# Nanobody design against a RelE/ParE family toxin

The surface covered by this nanobody is made of a strand near the target's N-terminus and the helices that follow it. The target is a type II toxin-antitoxin system RelE/ParE family toxin from Verrucomicrobiota, and the sequence may represent one domain of it.

Target: MARVIWAETALRDLESIAEYIELEDPTAAKRVVRRVFEKTDQLIDFPESGSVPKLLRGTPYRRLISKPVLIYYRIEDEVAYVVHIVKEERAFDLSRIVESQK

Starting nanobody (VHH, 125 residues): QVQLQESGGGLVQAGGSLRLSCAASGRTFSINSIGWFRQAPGKEREFVAAILPLGSITKYVDSVKGRFTISRDNSKNTVYLEMNSLKPEDTAVYYCGASRDQGRRGLSPERYDYWGQGTQVTVSS

The predicted pose of the binder on its target:
């Protein structure tokens, strides 16, 4: 079983997304946050269950989908580190993953 | 690191109410899950309630559901445990703990990285 630990950047990402959604639908904002935590909970038993996008092959990074967001995490021993949350329509920026690793 | 201090314990009659406070250090507070645990004499420390970052998810042991409410006030760096309809079985030392582990199955004490000193709650019949 794995621990699920969030980088501060990932929490700030999710908070920013939730605040944006909240402007129009506070209930939807809360539901998105809840679903993200519920989705990352599956990593406890199945840390490798996320997909590996082509740009991240050969790295320890993987992705979960919790519409409308993508959840990027890395596996390190028995820890799943959640490093970035992005809205699905945004272009992926690999430099953000590298920065959160630092 | 995170420093935690509990307050609000005391002696109360059965059916009464108390509010426990867990004051935490700085900005580290907002990124931690905060949990309340309790330990009665001769027993292991048991999970009572937890609140995840952003306050969106709360968890309770079945025996306190409907009676206890956990909340957090990030402006005061404090987590509260509102305890209503108290029973003698709730008598224990209550501890708050902090963890960056947000896994739902990690509600056991070894998942928490920082602990307060505890506050006594005694419920008399």
């Amino acid at each position: 079983m794995a621990r699920v630990i969030w980088a501060e950047t990932a929490l700030r990402d999710l908070e920013s997304i939730a605040e944006y959604i909240e402007l129009e639908d506070p209930t939807a904002a809360k539901r998105v946050v809840r679903r993200v935590f519920e989705k990352t909970d599956q990593l406890i038993d199945f840390p490798e269950s996320g997909s590996v996008p082509k740009l991240l092959r050969g790295t320890p990074y993987r992705r979960l989908i919790s519409k409308p967001v993508l959840i990027y995490y890395r596996i390190e021993d028995e820890v799943a580190y959640v490093v970035h949350i992005v809205k699905e329509e945004r272009a992926f920026d690999l430099s953000r993953i590298v920065e959160s690793q630092k | 690191q995170v420093q935690l201090q509990e307050s609000g314990g005391g002696l109360v009659q059965a059916g009464g109410s108390l509010r426990l406070s867990c004051a935490a250090s700085g900005r580290t507070f907002s990124i931690n899950s905060i949990g309340w645990f309790r330990q009665a004499p001769g027993k292991e420390r048991e999970f009572v309630a937890a609140i995840l970052p952003l306050g969106s998810i709360t968890k309770y042991v079945d025996s306190v559901k409907g009676r206890f409410t956990i909340s957090r006030d990030n402006s005061k760096n404090t987590v509260y445990l509102e305890m209503n309809s108290l029973k003698p079985e709730d008598t224990a030392v209550y501890y708050c703990g902090a963890s960056r582990d947000q896994g739902r199955r990690g509600l056991s004490p070894e998942r928490y990285d920082y602990w307060g000193q505890g506050t006594q709650v005694t419920v008399s019949s």

All structures and changes in binding described here are computed, and none is measured. Residues are numbered sequentially along each chain, without an antibody numbering scheme. Each mutant is made from the working design, the best nanobody so far, and compared with it. At first this is the starting sequence, which has no reliably modelled position on the target.

## 1. Ser56Phe

If the nanobody undergoes Ser56Phe, its complex with the target is predicted to form about as readily as before. The new CDR2 ring lies against target Lys30 and Val33, a reasonable setting for a nonpolar group, but these contacts bring no clear gain. Ser56 stays.

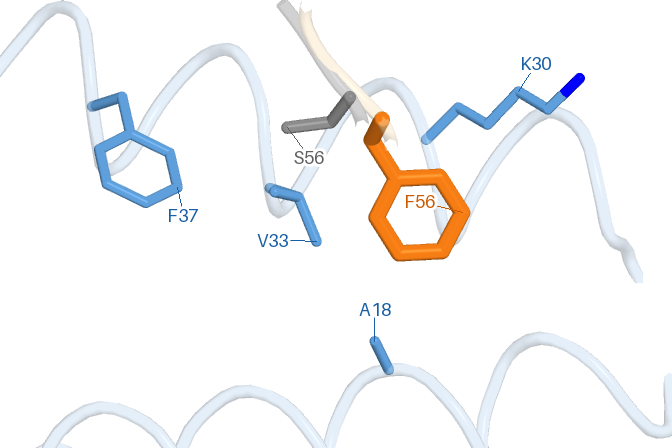
Ser56Phe with target Lys30 and Val33, showing the old side chain in gray, the new one in orange and target residues in blue. Only one of the repeated predictions is pictured each time, with dashes for its possible hydrogen bonds; the discussion ignores those that don't recur across predictions.

## 2. Gly103Leu

If Gly103Leu goes ahead, the working design is expected to remain the better binder. Leucine adds bulk to CDR3 and restricts its backbone. Neither version settles convincingly on the target, so no contact explains the decline, and the glycine is kept.

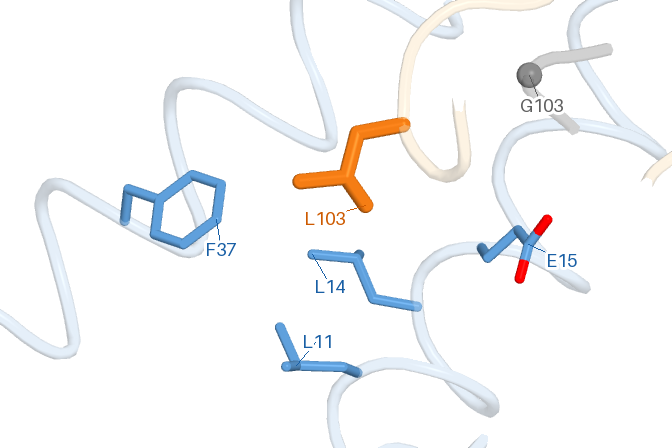
Gly103Leu with target Leu11, Leu14, Glu15 and Phe37, the old binder laid onto the new pose.

## 3. Ser99Glu

The Ser99Glu mutant is predicted to be less able to bind the target. It replaces a small polar CDR3 side chain with a longer, negatively charged one. Placement is uncertain both before and after, leaving the cause unknown, and the mutation is dropped.

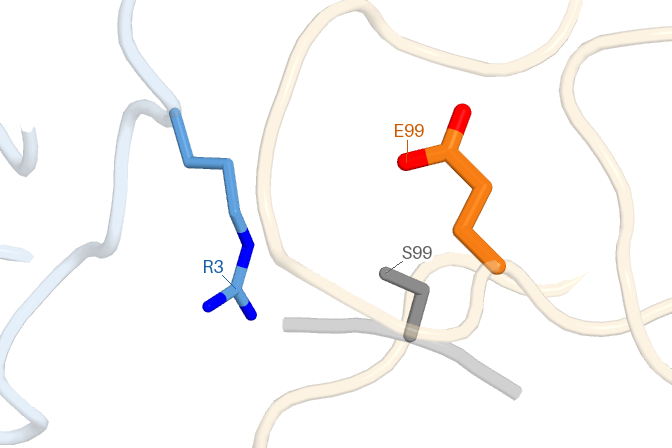
Ser99Glu shown with target Arg3.

## 4. Pro53Gly + Asp101Gln + Arg105Lys

For Pro53Gly + Asp101Gln + Arg105Lys, the modelled interface binds worse. Together the mutations loosen the CDR2 backbone, remove a negative charge from CDR3 and exchange one basic side chain for another. There is still no dependable structure, and no single mutation can be blamed. None is retained.

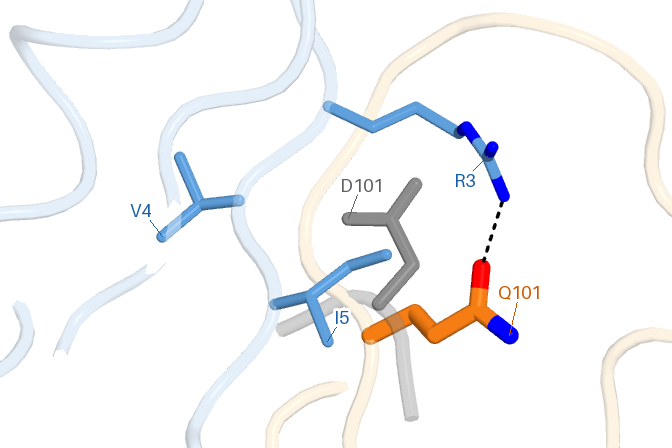
Asp101Gln shown with target Arg3, Val4 and Ile5.

## 5. Ile31Ser

With Ile31Ser, predicted binding comes out about equal to that of the working design. This CDR1 position becomes smaller and polar, but neither nanobody docks reliably, so the comparison says little about what the site prefers. The starting sequence remains in place.

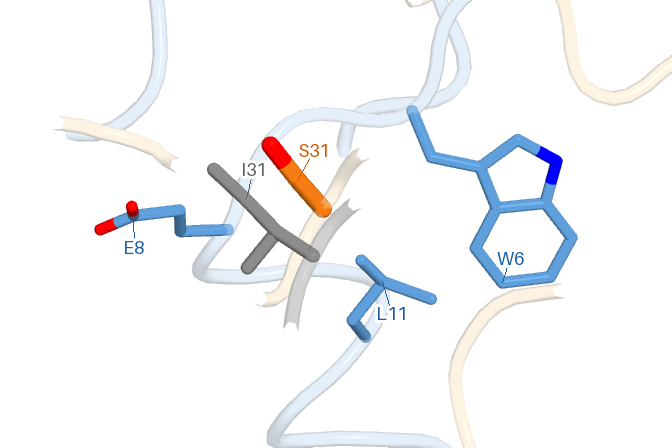
Ile31Ser shown with target Trp6, Glu8 and Leu11.

## 6. Arg104Leu

The prediction for Arg104Leu is that binding is sharply up. The nanobody now takes a well-defined position, with Leu104 in CDR3 resting against target Glu38 and Asp41 and its backbone hydrogen-bonding to Asp41.

Arginine might seem the natural partner for these acidic residues. However, their side chains also contain nonpolar carbon, and a compact leucine plausibly fits against it while letting the loop backbone approach. This mutant becomes the working design.

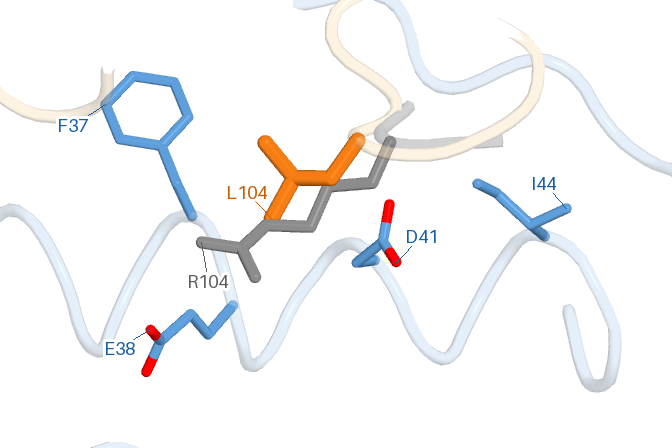
Arg104Leu shown with target Phe37, Glu38, Asp41 and Ile44.

## 7. Arg100Tyr

If the nanobody undergoes Arg100Tyr, the complex is expected to form less readily. Both side chains lie against Ile5 on the target's strand, so the contacts do not account for the loss. The charge or flexibility of arginine may matter at this CDR3 position, and Arg100 is kept.

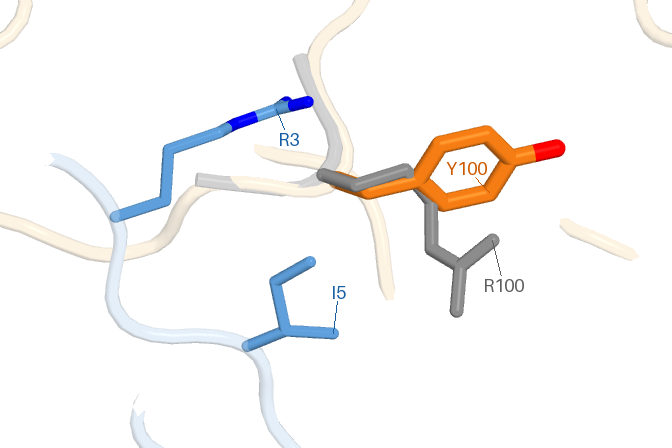
Arg100Tyr shown with target Arg3 and Ile5.

## 8. Ile57Glu

If Ile57Glu goes ahead, the working design is predicted to be the better binder by a wide margin. Ile57 in CDR2 sits against target Arg34 and Phe37, whereas the glutamate mutant has no reliable placement at all. A carboxylate could in principle pair with that arginine, but the site appears to need nonpolar packing beside the aromatic ring. The isoleucine stays.

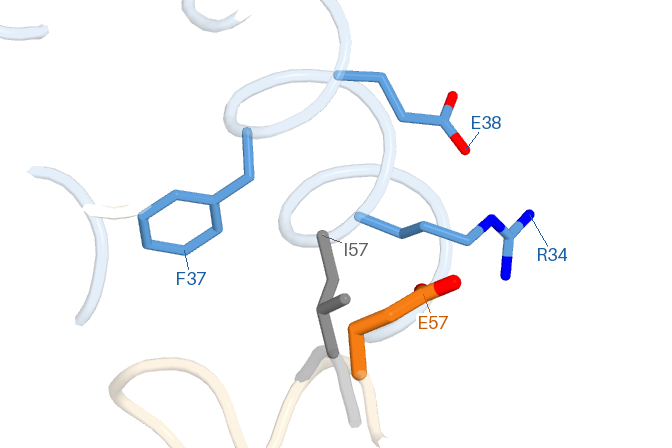
Ile57Glu shown with target Arg34, Phe37 and Glu38.

## 9. Gln102Gly

The Gln102Gly mutant is modelled as far less able to bind. Gln102 in CDR3 lies against target Trp6 and Phe37 and makes a backbone-to-backbone hydrogen bond with target Val4. Glycine only grazes these residues.

The neighbouring contacts suffer too. Nanobody Arg100 leaves target Ile5, and nanobody Asp101 loses both its contact with target Arg3 and its hydrogen bond to the Val4 backbone. Nanobody Arg111 ends up near the like charge of Arg3. The glutamine side chain probably helps seat the loop along the strand, and it is retained.

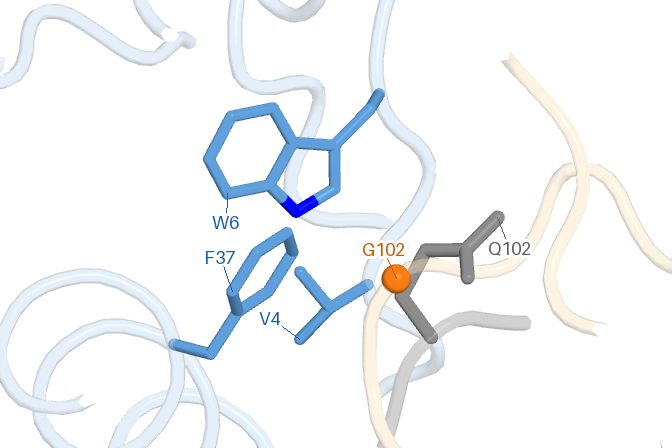
Gln102Gly shown with target Val4, Trp6 and Phe37.

## 10. Ile31Lys + Leu54His + Arg100Trp

For Ile31Lys + Leu54His + Arg100Trp, the predicted interface binds much worse. In the working design, Ile31 touches target Glu8 and Leu11, Leu54 covers target Leu14, Glu15 and Val33, and Arg100 meets target Ile5. The mutant no longer docks convincingly. Putting charged or polar groups against largely nonpolar surface may contribute, as may the bulky tryptophan, but the effects cannot be separated. The set is discarded.

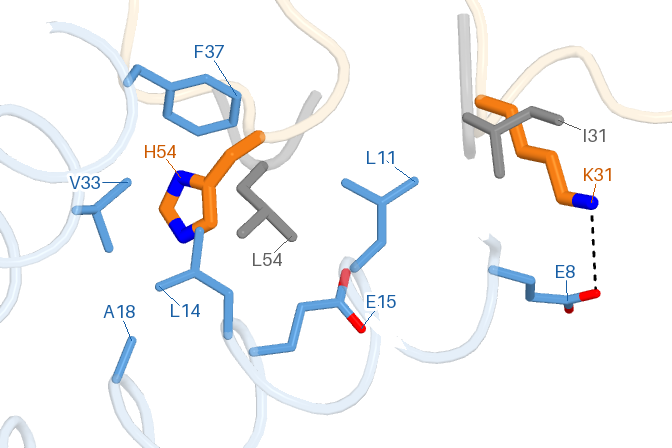
Leu54His and Ile31Lys shown with target Glu8, Leu11, Leu14, Glu15 and Val33.

## 11. Ser30Pro + Leu52Phe + Gly103Arg

With Ser30Pro + Leu52Phe + Gly103Arg, computed binding comes out far weaker than for the working design. Beforehand, Ser30 just brushes target Leu11, Leu52 rests on target Phe37, and Gly103 makes glancing contact with target Val4, Asp41 and Ile44. Afterwards the nanobody's position is uncertain. Larger side chains may crowd the interface, or proline may distort CDR1, though no individual cause is established. None of these mutations is kept.

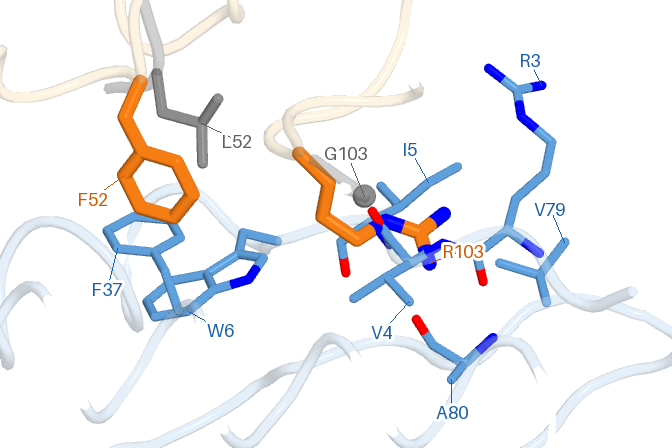
Leu52Phe and Gly103Arg with target Val4, Trp6 and Phe37, the mutant laid onto the earlier design's pose.

## 12. Ile31Thr

The prediction for Ile31Thr is that binding is up. Threonine touches target Glu8 and Leu11, just as isoleucine does, so no new partner explains the gain. One possibility is that its branched shape preserves the fit to the leucine while its hydroxyl better suits the edge of a charged residue. Thr31 joins Leu104 in the working design.

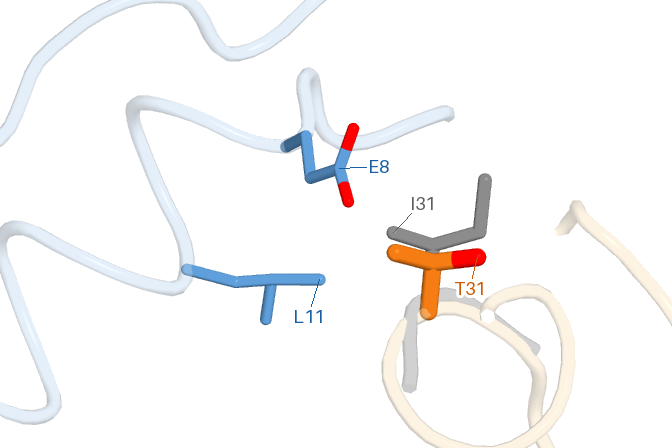
Ile31Thr shown with target Glu8 and Leu11.

## 13. Leu52Lys

If the nanobody undergoes Leu52Lys, the complex is predicted to form much less readily. The CDR2 side chain gives up its contact with target Phe37 and forms a salt bridge with target Asp41. Meanwhile, nanobody Ile57 parts from target Arg34, and nanobody Leu104 loses its contact with target Glu38 and its backbone hydrogen bond to Asp41. In this sequence, the salt bridge seems to cost more in surrounding contacts than it returns. The mutant is set aside.

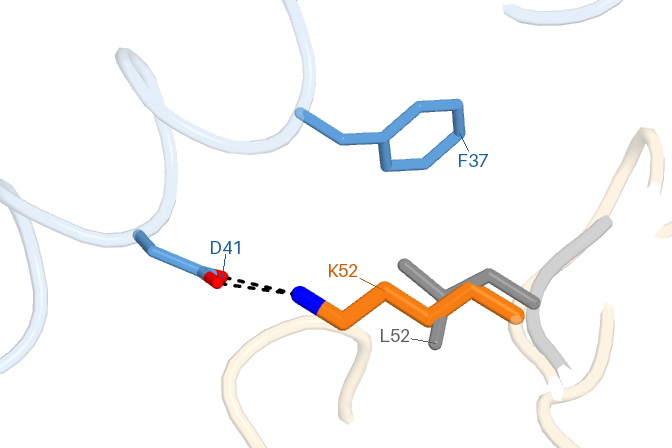
Leu52Lys shown with target Phe37 and Asp41.

## 14. Thr31Ser + Leu54Val + Gln102Gly

If Thr31Ser + Leu54Val + Gln102Gly goes ahead, the working design is expected to remain the better binder. Ser31 keeps target Glu8 but loses Leu11, while Val54 adds target Leu11 and Phe37 to the contacts leucine makes. Gly102 holds the backbone bond to target Val4 but no longer covers Trp6 or Phe37.

Elsewhere, nanobody Arg105 gains contact with target Asp41, but the salt bridge from nanobody Arg27 to target Glu8 disappears, as does the hydrogen bond from nanobody Asp101 to target Val4. Gln102Gly is a likely contributor, given its effect alone, although the decline is smaller here. The set is not adopted.

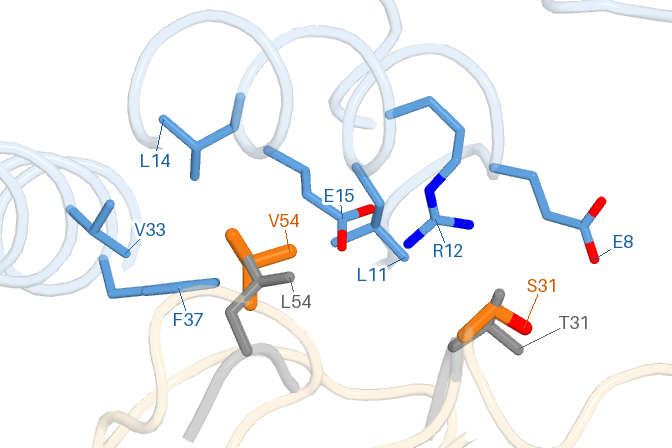
Leu54Val and Thr31Ser shown with target Glu8, Leu11, Leu14, Glu15, Val33 and Phe37.

## 15. Leu54Val

The Leu54Val mutant is predicted to be about as able to bind as the working design. Valine keeps target Leu14, Glu15 and Val33 and also meets Leu11 and Phe37. Nanobody Ile57 gains target Lys30 and Val33, and the backbone of nanobody Thr58 bonds to target Arg34. In exchange, nanobody Ser56 leaves Val33, and Leu104 no longer lies against target Glu38 and Asp41. The gains and losses appear to cancel, and the working design is unchanged.

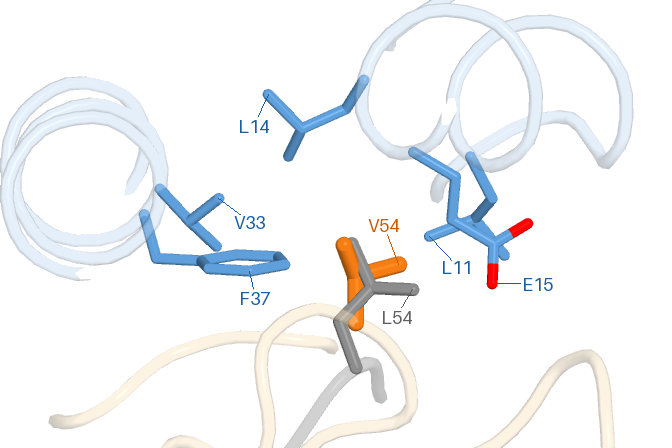
Leu54Val shown with target Leu11, Leu14, Glu15, Val33 and Phe37.

## 16. Arg27Ala

For Arg27Ala, the computed interface binds worse. Arg27 in CDR1 forms a salt bridge with target Glu8, while the short, neutral alanine makes no lasting contact with the target. Loss of that charge pair is the simplest explanation, and the arginine stays.

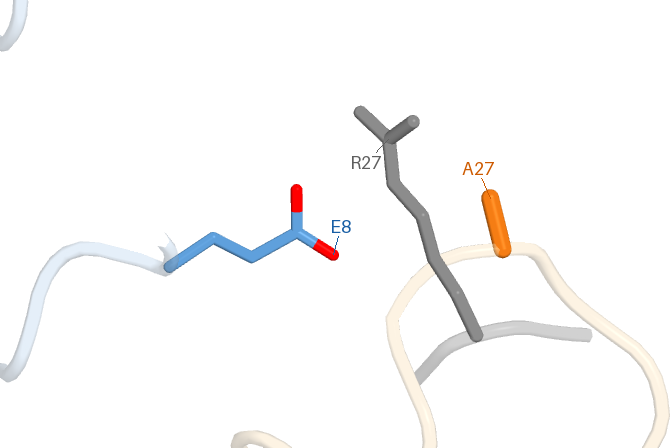
Arg27Ala shown with target Glu8.

## 17. Leu52Lys + Leu54Val + Ser108Ala

With Leu52Lys + Leu54Val + Ser108Ala, predicted binding comes out stronger than for the working design. Lys52 here lies against target Phe37, as leucine does, presumably through the nonpolar part of its side chain. Val54 adds target Leu11 to Leu14, Glu15 and Val33. Position 108 in CDR3 has no persistent target contact as either serine or alanine.

Nanobody Ile57 gains target Lys30 and Val33, and Arg100 gains a backbone-to-backbone hydrogen bond with target Trp6. Contacts are lost between nanobody Thr31 and target Leu11, nanobody Ser56 and target Val33, and nanobody Asp101 and target Arg3.

Alone, Leu52Lys is strongly unfavorable in the predictions and Leu54Val is neutral. The smaller valine may let CDR2 settle so that lysine stays on Phe37, but Ser108Ala is untested alone and could also matter. The whole combination is carried forward.

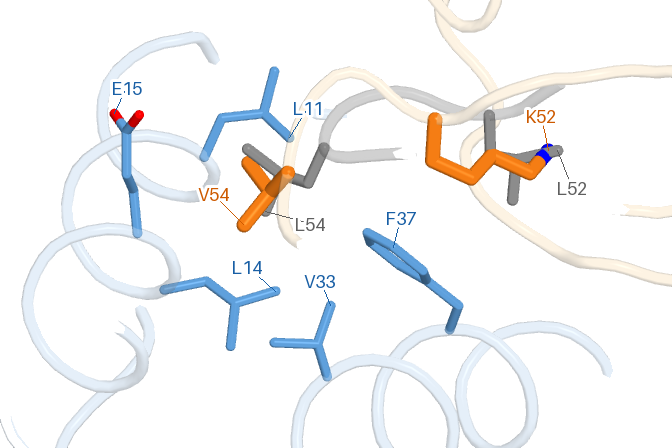
Leu54Val and Leu52Lys shown with target Leu11, Leu14, Glu15, Val33 and Phe37.

## 18. Gly106Ser

The prediction for Gly106Ser is that binding is down. A light contact from this CDR3 position to target Asp41 gives way to an equally light one with target Ile44. Nanobody Leu104 loses target Arg34, and nanobody Arg111 loses Ile44.

There are compensations: the backbones of nanobody Ser30 and Arg111 bond to target Arg12 and Arg3, respectively, and nanobody Asp101 moves away from the like charge of Asp41. The mixed changes give no clear cause, though glycine may allow a loop shape that packs better. Gly106 is kept.

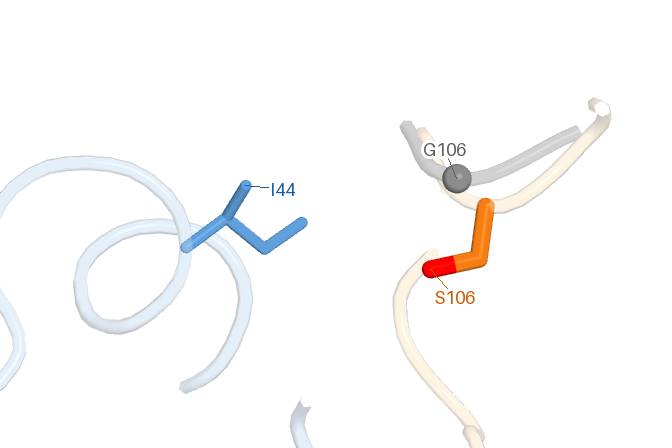
Gly106Ser shown with target Ile44.

## The resulting design

The best design overall is mutant 17, which carries Ile31Thr + Leu52Lys + Leu54Val + Arg104Leu + Ser108Ala. It has a confidently modelled interface and is predicted to bind far better than the starting nanobody.

Final sequence: QVQLQESGGGLVQAGGSLRLSCAASGRTFSTNSIGWFRQAPGKEREFVAAIKPVGSITKYVDSVKGRFTISRDNSKNTVYLEMNSLKPEDTAVYYCGASRDQGLRGLAPERYDYWGQGTQVTVSS

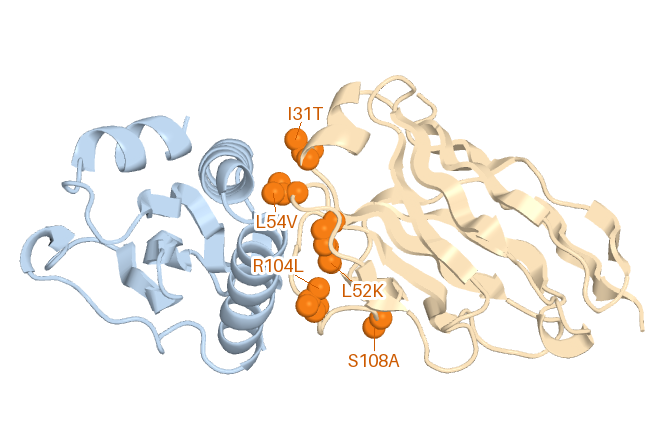
The whole final complex, with the target in pale blue, the nanobody in pale orange and side chains that differ from the start as orange spheres.

## What this target wants from a binder

The predictions favor nonpolar packing across the target's helices, centred on Phe37, which nanobody residues 52, 57, 102 and 104 all touch. Isoleucine suits position 57, and leucine at 104 gives the largest predicted gain. Leucine or valine at 54 covers the patch around target Leu14 and Val33. Position 52 appears to need a side chain that stays against Phe37, which lysine manages only alongside Val54 and Ala108.

Along the target's strand, the models favor Arg100 and Gln102, which contact Ile5 and Trp6, with Arg100 also hydrogen-bonding to the strand's backbone. Near target Glu8 they favor threonine at 31 and arginine at 27. The final model also has salt bridges from nanobody Arg105 to target Asp45 and from nanobody Asp113 to target Arg3, though neither is tested in isolation.

The predictions disfavor glutamate at 57, tyrosine at 100, glycine at 102 and alanine at 27, and they give no support to replacing the glycines at 103 and 106. Above all, they argue against gaining a salt bridge at the expense of the packing around target Phe37 and the bond from the Leu104 backbone to target Asp41.